The target is NAD(P)H-dependent oxidoreductase subunit E from Bacillota.

Target sequence: MTAIKEVVNRFGKEEALLLQVILAVQDADPQNHLSEEAVNEISREMNISRSRVYSTASFYSEISLKPRGMHIIRICTNAPCENANKASILAAIKQELGIKIGQTTTDGLFSLESVNCLGACYMSPAIKIDDAVYGDLTPEAAVAIIRNLRKEYQNEQNA

Starting minibinder: GSGGSSEAARDFLILARLMMMDVREGKAKVEDFEDEFRKFFEDEEDFKEFMELLRENKDNPYEFKRIAKRFYIRLFR

Structure prediction before any mutation:
Amino acid sequence: MTAIKEVVNRFGKEEALLLQVILAVQDADPQNHLSEEAVNEISREMNISRSRVYSTASFYSEISLKPRGMHIIRICTNAPCENANKASILAAIKQELGIKIGQTTTDGLFSLESVNCLGACYMSPAIKIDDAVYGDLTPEAAVAIIRNLRKEYQNEQNA
Amino acid sequence: GSGGSSEAARDFLILARLMMMDVREGKAKVEDFEDEFRKFFEDEEDFKEFMELLRENKDNPYEFKRIAKRFYIRLFR
Repeated sequence: MTAIKEVVNRFGKEEALLLQVILAVQDADPQNHLSEEAVNEISREMNISRSRVYSTASFYSEISLKPRGMHIIRICTNAPCENANKASILAAIKQELGIKIGQTTTDGLFSLESVNCLGACYMSPAIKIDDAVYGDLTPEAAVAIIRNLRKEYQNEQNA
Repeated sequence: GSGGSSEAARDFLILARLMMMDVREGKAKVEDFEDEFRKFFEDEEDFKEFMELLRENKDNPYEFKRIAKRFYIRLFR
């Protein structure tokens, strides 16, 4: 019995629930994506064709068919909320990570993504890392958060 | 042991997500999942730490998920 079978049992096998199943499986994936293996298992357990699972996954921007970092850093690039402060924070993050928007660090720990809205414009400048929103940021504060997550990863590797 | 390590790692994180859902909905307690999680741990102190951290953070979904990722790293990386 696979854990994906348990997810399907929890939600149900109806095709209307396919998106919810996909999102739950992606959320639990250590590379934050819907793997080929997961597609195969969802298809089998829900009795929904692989092409239908892929079609659904491809339609929704929240779903990634490609591996991403363990932590997803999202920054709003929408001009109405902020300009100069966002640019300096983004530049600091790019410099700290050594990557551009749309890329993943070589250690697989971070991906950097742009979004239109974080739902936290009142906290601008803000970033979202996974499920946590960090507002009223400076470049130094953003870098500190990243370094703390790296330290946590290193500590768990050494434990 | 051979085999299964990537599947086991995925299973661990999926189980943690299912537990979080049930606990948040009031359908279960963290303690109800002890037997299911124990099989992923060789070290009793790691298991105790994991369960205590989840128990302490049952009302904070972000911390709950973060604890699961921390132990994913410890157990499978």

All structures and binding outcomes here are computed predictions, not experimental measurements.

## Variant 1

The binder mutations Y62L, R66Y, R70H and I73Y together lower predicted affinity. Both arginines give up salt bridges, to target E152 and E156, and position 62 loses its hydrogen bond to target Y134. New hydrogen bonds from Y66 and H70 apparently do not compensate, though no single mutation can be blamed. The starting design remains the incumbent.

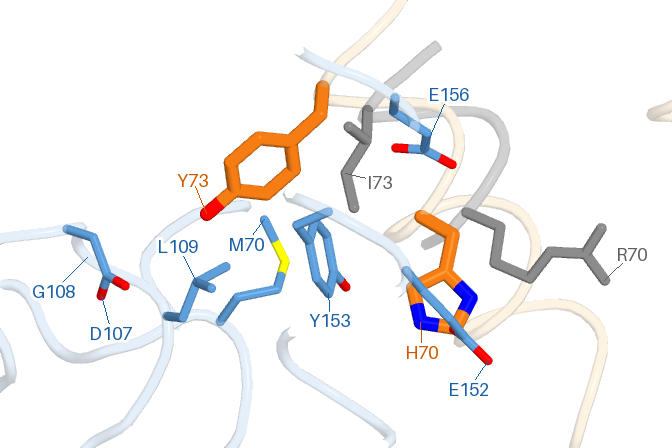
I73Y and R70H near target M70, E152, Y153 and E156, with old side chains gray, new ones orange and target residues blue. Dashes in these pictures mark polar contacts in a single prediction; the text counts only contacts that most of the models share.

## Variant 2

L13V is predicted to bind far more weakly. On helix 1, L13 rests against target A28 and P30; with valine, the binder cannot be placed reliably. The shorter, beta-branched side chain may fail to reach this patch, and it also suits a helix less well.

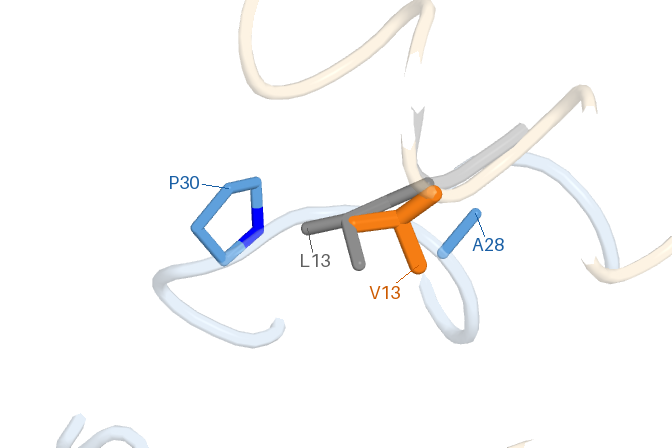
L13V beside target A28 and P30.

## Variant 3

R10H, D11M and K65Y come out behind in the prediction. H10 and M11 lie against target A3, and Y65 hydrogen-bonds to the target backbone. However, salt bridges from binder R10 to target E41, and from K65 to target D27 and D131, disappear, which may outweigh the gains.

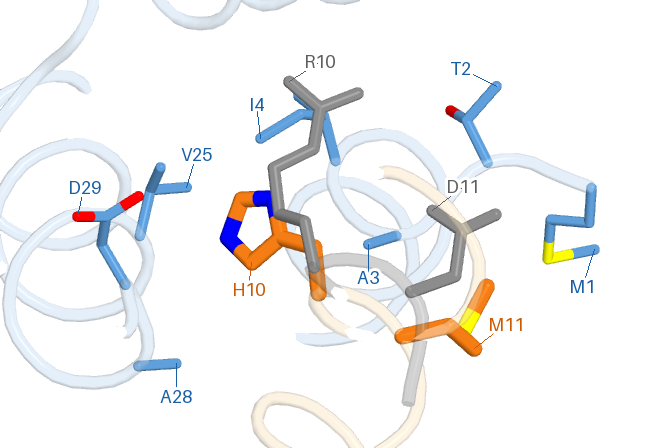
R10H and D11M near target A3 and I4.

## Variant 4

With E25Y, predicted binding is essentially unchanged. The salt bridge to target R10 goes, and the tyrosine finds no lasting partner. That bridge seems dispensable, perhaps because binder D22 pairs with the same arginine. The mutation is not kept.

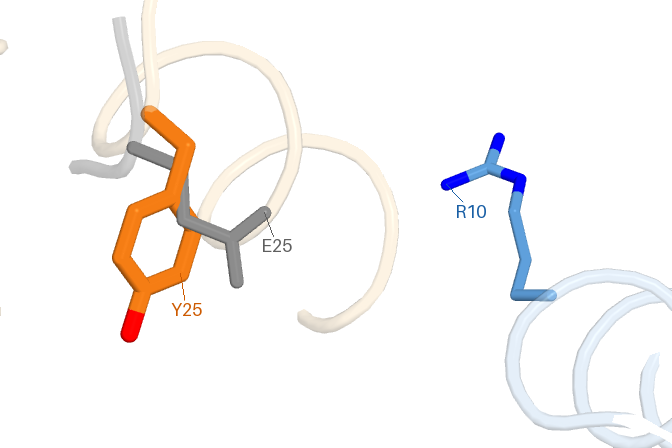
E25Y beside target R10.

## Variant 5

Combining R17Y, K69Y and I73L reduces predicted binding. The tyrosines make packing contacts, but the salt bridges from R17 to target D27 and from K69 to target D130 are gone, as are those of binder K65. L73 also loses touch with target M70 and Q157. Leaving the aspartates without partners is one plausible cost.

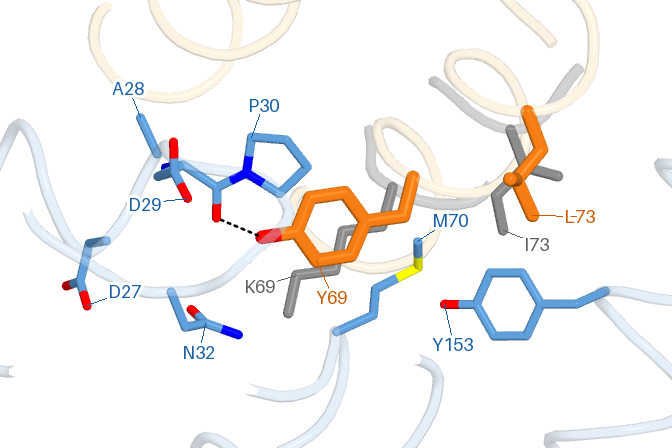
K69Y and I73L near target D29, P30, M70 and Y153.

## Variant 6

K69R is predicted to bind more tightly and becomes the incumbent. On helix 4, the lysine pairs with target D130 and hydrogen-bonds to the backbone of target M70. Arginine drops the salt bridge, keeps the backbone bond, and adds hydrogen bonds to target N32 and the backbone of D27 and D29. Its broad guanidinium group probably suits this loop by reaching several acceptors at once.

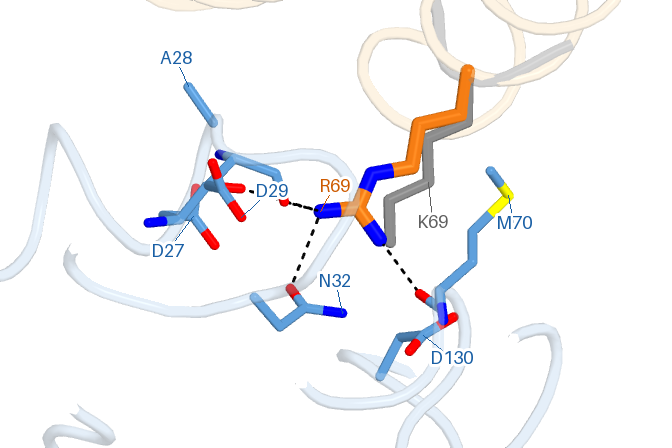
K69R among target D27, D29, N32, M70 and D130.

## Variant 7

Predicted affinity is much lower with I14S. Isoleucine sits against target A3 and A28, which serine only grazes, and binder L18 loses contact with target V7. A small polar side chain likely leaves this nonpolar surface poorly covered.

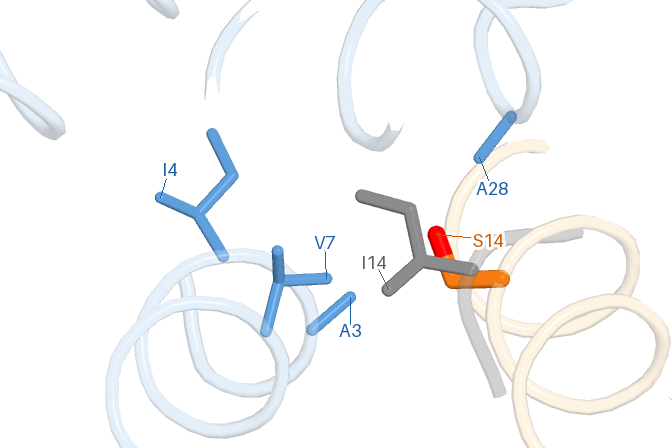
I14S facing target A3, I4, V7 and A28.

## Variant 8

D11A with I73V comes out ahead in the prediction, and both are carried forward. A11 largely withdraws from target A3, V73 keeps the partners that isoleucine has, and binder I14 gains contact with target I4 and V7. Smaller side chains may let helix 1 settle more snugly, but their contributions cannot be separated.

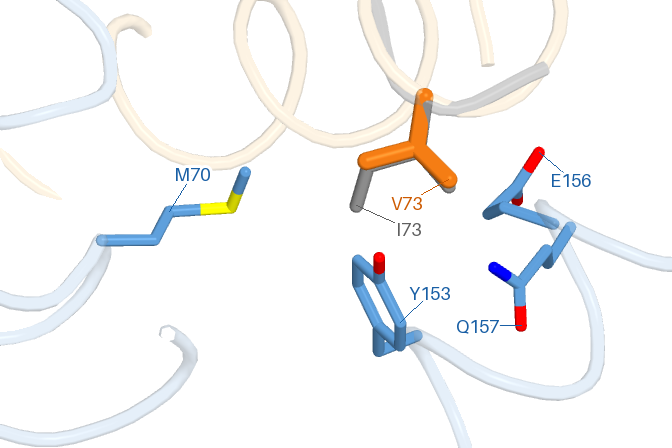
I73V against target M70, Y153, E156 and Q157.

## Variant 9

The variant carrying R17W, M21V, K65N and R66A is predicted to bind far worse. W17 reaches target F11, while V21 loses it. Salt bridges to target D27, D131 and E152 vanish, and neither N65 nor A66 holds a contact. Removing so much positive charge opposite an acidic surface probably contributes.

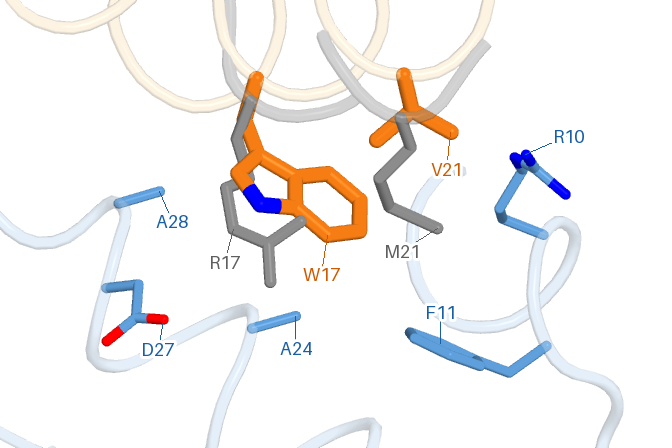
R17W and M21V near target R10, F11, A24 and D27.

## Variant 10

G3S, R17L and E36R improve predicted binding and join the incumbent. L17 gives up the salt bridge to target D27 and lies on target A24 and A28, a natural setting for leucine. On helix 2, R36 forms a new salt bridge with target E6, while S3 makes no stable contact. Either interface change could explain the gain.

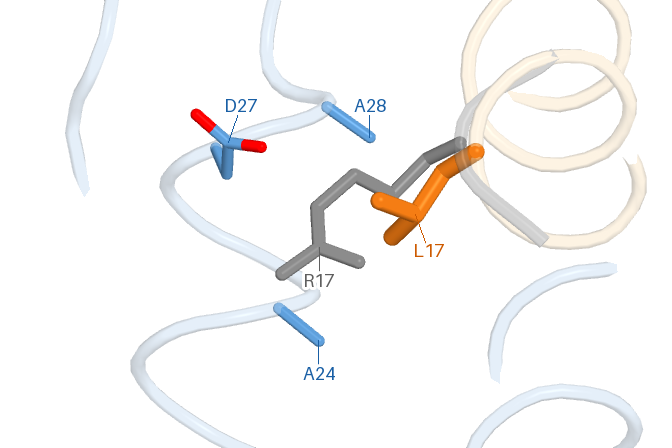
R17L beside target A24, D27 and A28.

## Variant 11

With S6L, R24K, R55E and Y72M, predicted affinity is higher, and all four are kept. Unlike serine, L6 reaches target P30 and Q31, and binder A9 and R10 also close onto that proline. M72 touches it as the tyrosine does; K24 and E55 stay off the interface. Fuller burial of the proline ring is a plausible reason for the gain.

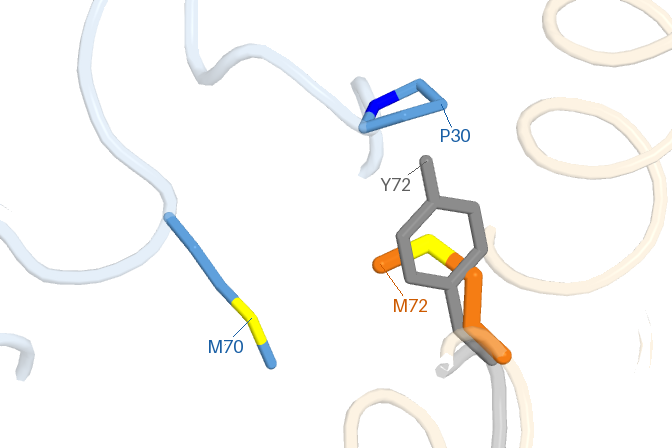
Y72M near target P30 and M70.

## Variant 12

D35E leaves predicted binding about the same and is not adopted. Neither acid engages the target from this helix 2 position. Binder R70 loses some packing against target E152, with no evident cost.

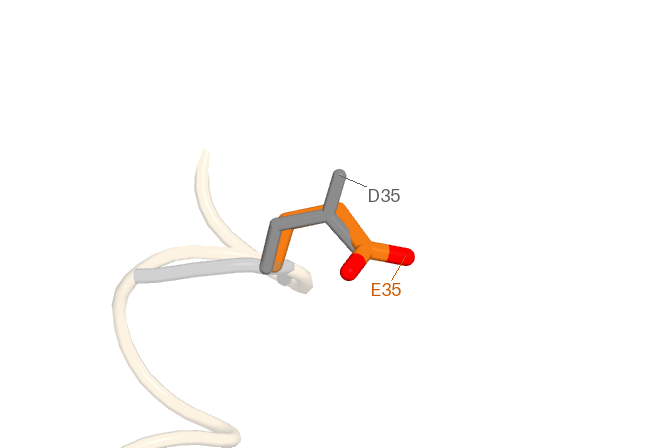
D35E, with no target residue near enough to draw.

## Variant 13

A9F, R10I, M21S and R69F fall far behind in the prediction. No dependable complex emerges, so only the old contacts offer clues. Phenylalanine may crowd target P30 at position 9, and its ring cannot replace the hydrogen bonds of R69. I10 cannot keep the arginine's side-chain hydrogen bonding, and S21 may be too small to cover target R10 and F11.

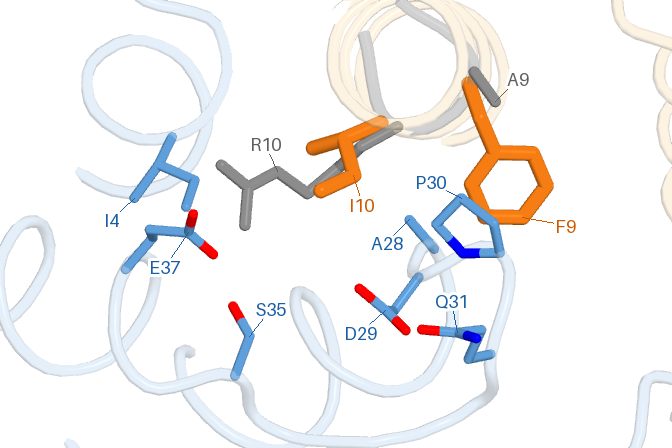
R10I and A9F laid onto the incumbent's pose, near target I4, P30 and S35.

## Variant 14

R77M comes out roughly level in the prediction, so the incumbent stands. The terminal arginine touches target Q157 and hydrogen-bonds to the backbone of A159, whereas methionine only brushes that region. These terminal contacts appear to add little.

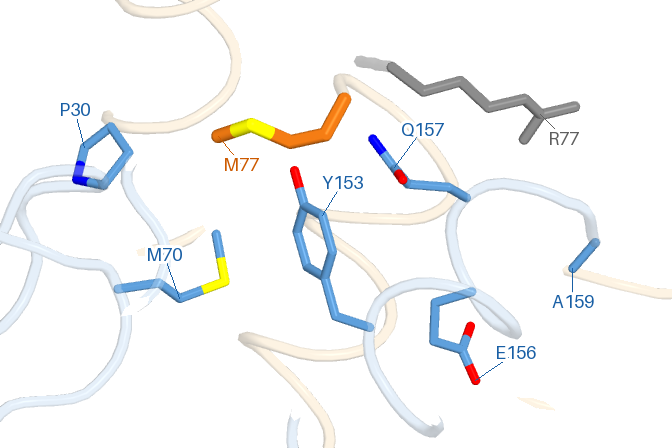
R77M near target M70, Y153, Q157 and A159.

## Variant 15

Together, L13R, I14K and R69N sharply reduce predicted binding, and the binder's placement becomes uncertain. In the incumbent, L13 covers target A28 and P30, and I14 covers target A3, I4 and V7. Burying charges there is likely costly, and asparagine is probably too short to reproduce the hydrogen bonds of R69.

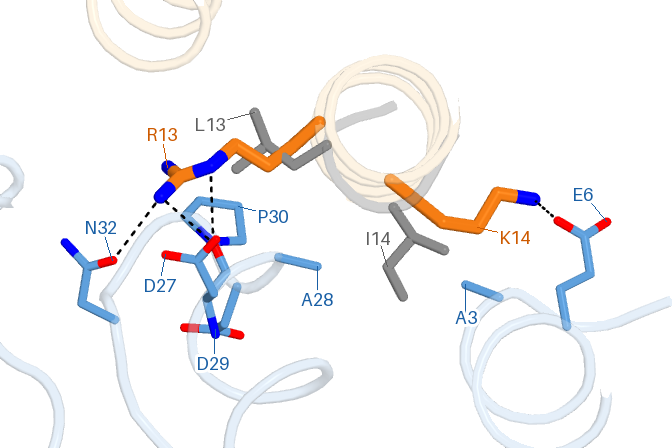
L13R and I14K near target A3, A28 and P30.

## Variant 16

E7R with L75Q makes no clear difference to predicted affinity, and neither is kept. R7 turns a like-charge approach to target E37 into a salt bridge, while position 75 remains off the interface. The contacts do not explain why this brings no gain.

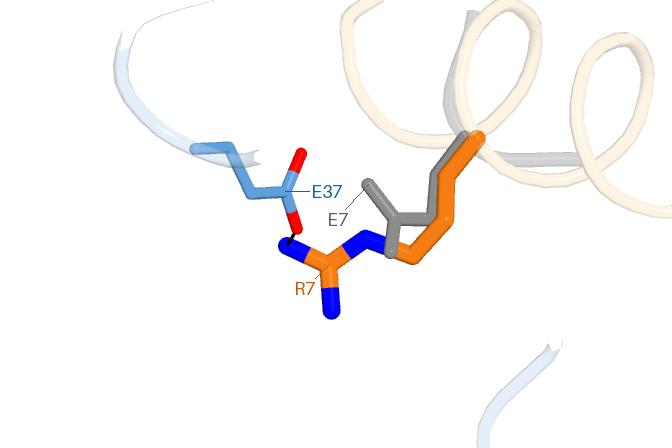
E7R beside target E37.

## Variant 17

With L17P, R66S, R69Q and R74K, the design is predicted to bind much more weakly and cannot be docked with confidence. Proline probably distorts helix 1 where leucine meets target A24 and A28. The other mutations remove arginines that engage target E152, the loop around N32, and E156, so the cause may be shared.

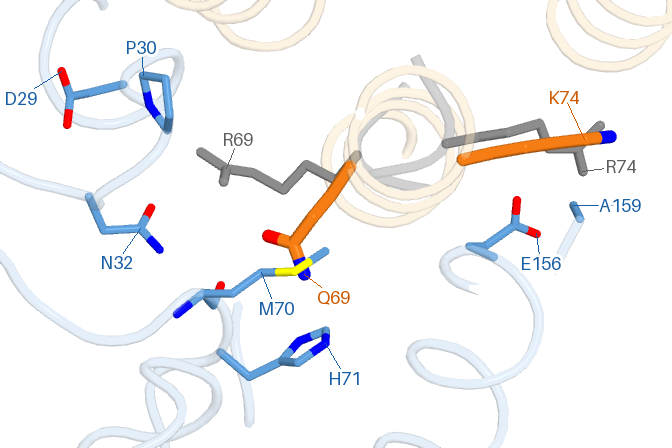
R69Q and R74K laid onto the incumbent's pose, near target D29, N32, E156 and A159.

## Variant 18

L6R, E25R, Y62W and R74Y yield a design predicted to bind worse. R6 only skims target P30, and the salt bridges from position 25 to target R10 and from position 74 to target E156 are lost. W62 touches target D131 as tyrosine does. Since E25Y loses the same bridge harmlessly, likelier costs are the changes at 6 and 74, or a new positive charge near target R10.

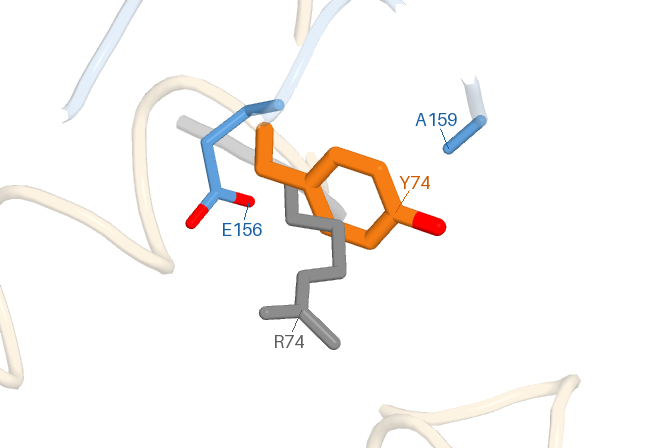
R74Y beside target E156 and A159.

## Final design

The best design is variant 11, which is predicted to bind far better than the start. It carries G3S, S6L, D11A, R17L, R24K, E36R, R55E, K69R, Y72M and I73V.

Final sequence: GSSGSLEAARAFLILALLMMMDVKEGKAKVEDFEDRFRKFFEDEEDFKEFMELLEENKDNPYEFKRIARRFMVRLFR

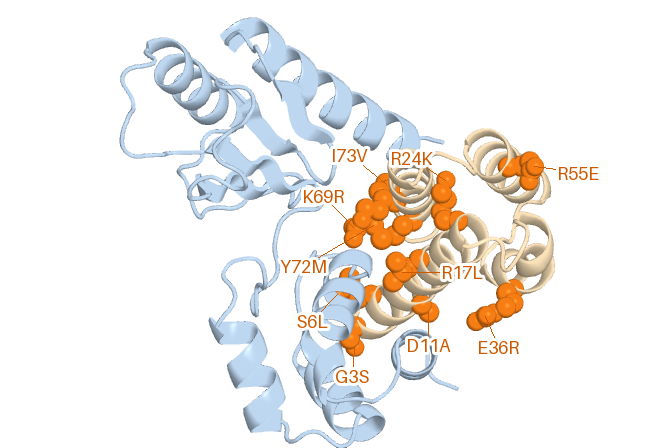
The final complex, with the target pale blue, the binder pale orange and side chains that differ from the start as orange spheres.

## What the predictions favor

On binder helix 1, the predictions favor a nonpolar face. The clearest evidence is for L13 over target A28 and P30, and I14 over target A3, I4 and V7: valine at 13 or serine at 14 alone greatly lowers predicted affinity. Leucines at 6 and 17 extend this face, although they, like A11, R36 and V73, are supported only in combination with other mutations.

On helix 4, the predictions favor arginine over lysine at 69, where it donates hydrogen bonds to target D27, D29 and N32. They also appear to favor basic residues at 65, 66, 70 and 74, opposite target D27, D131, E152 and E156, though that evidence comes from grouped mutations.

The changes to avoid are shrinking or charging the nonpolar core, placing proline within helix 1, and stripping the basic residues from helix 4. The binder tolerates the substitutions tried at 7, 35, 75 and 77, and tyrosine at 25, which suggests that a peripheral salt bridge or hydrogen bond need not alter predicted binding.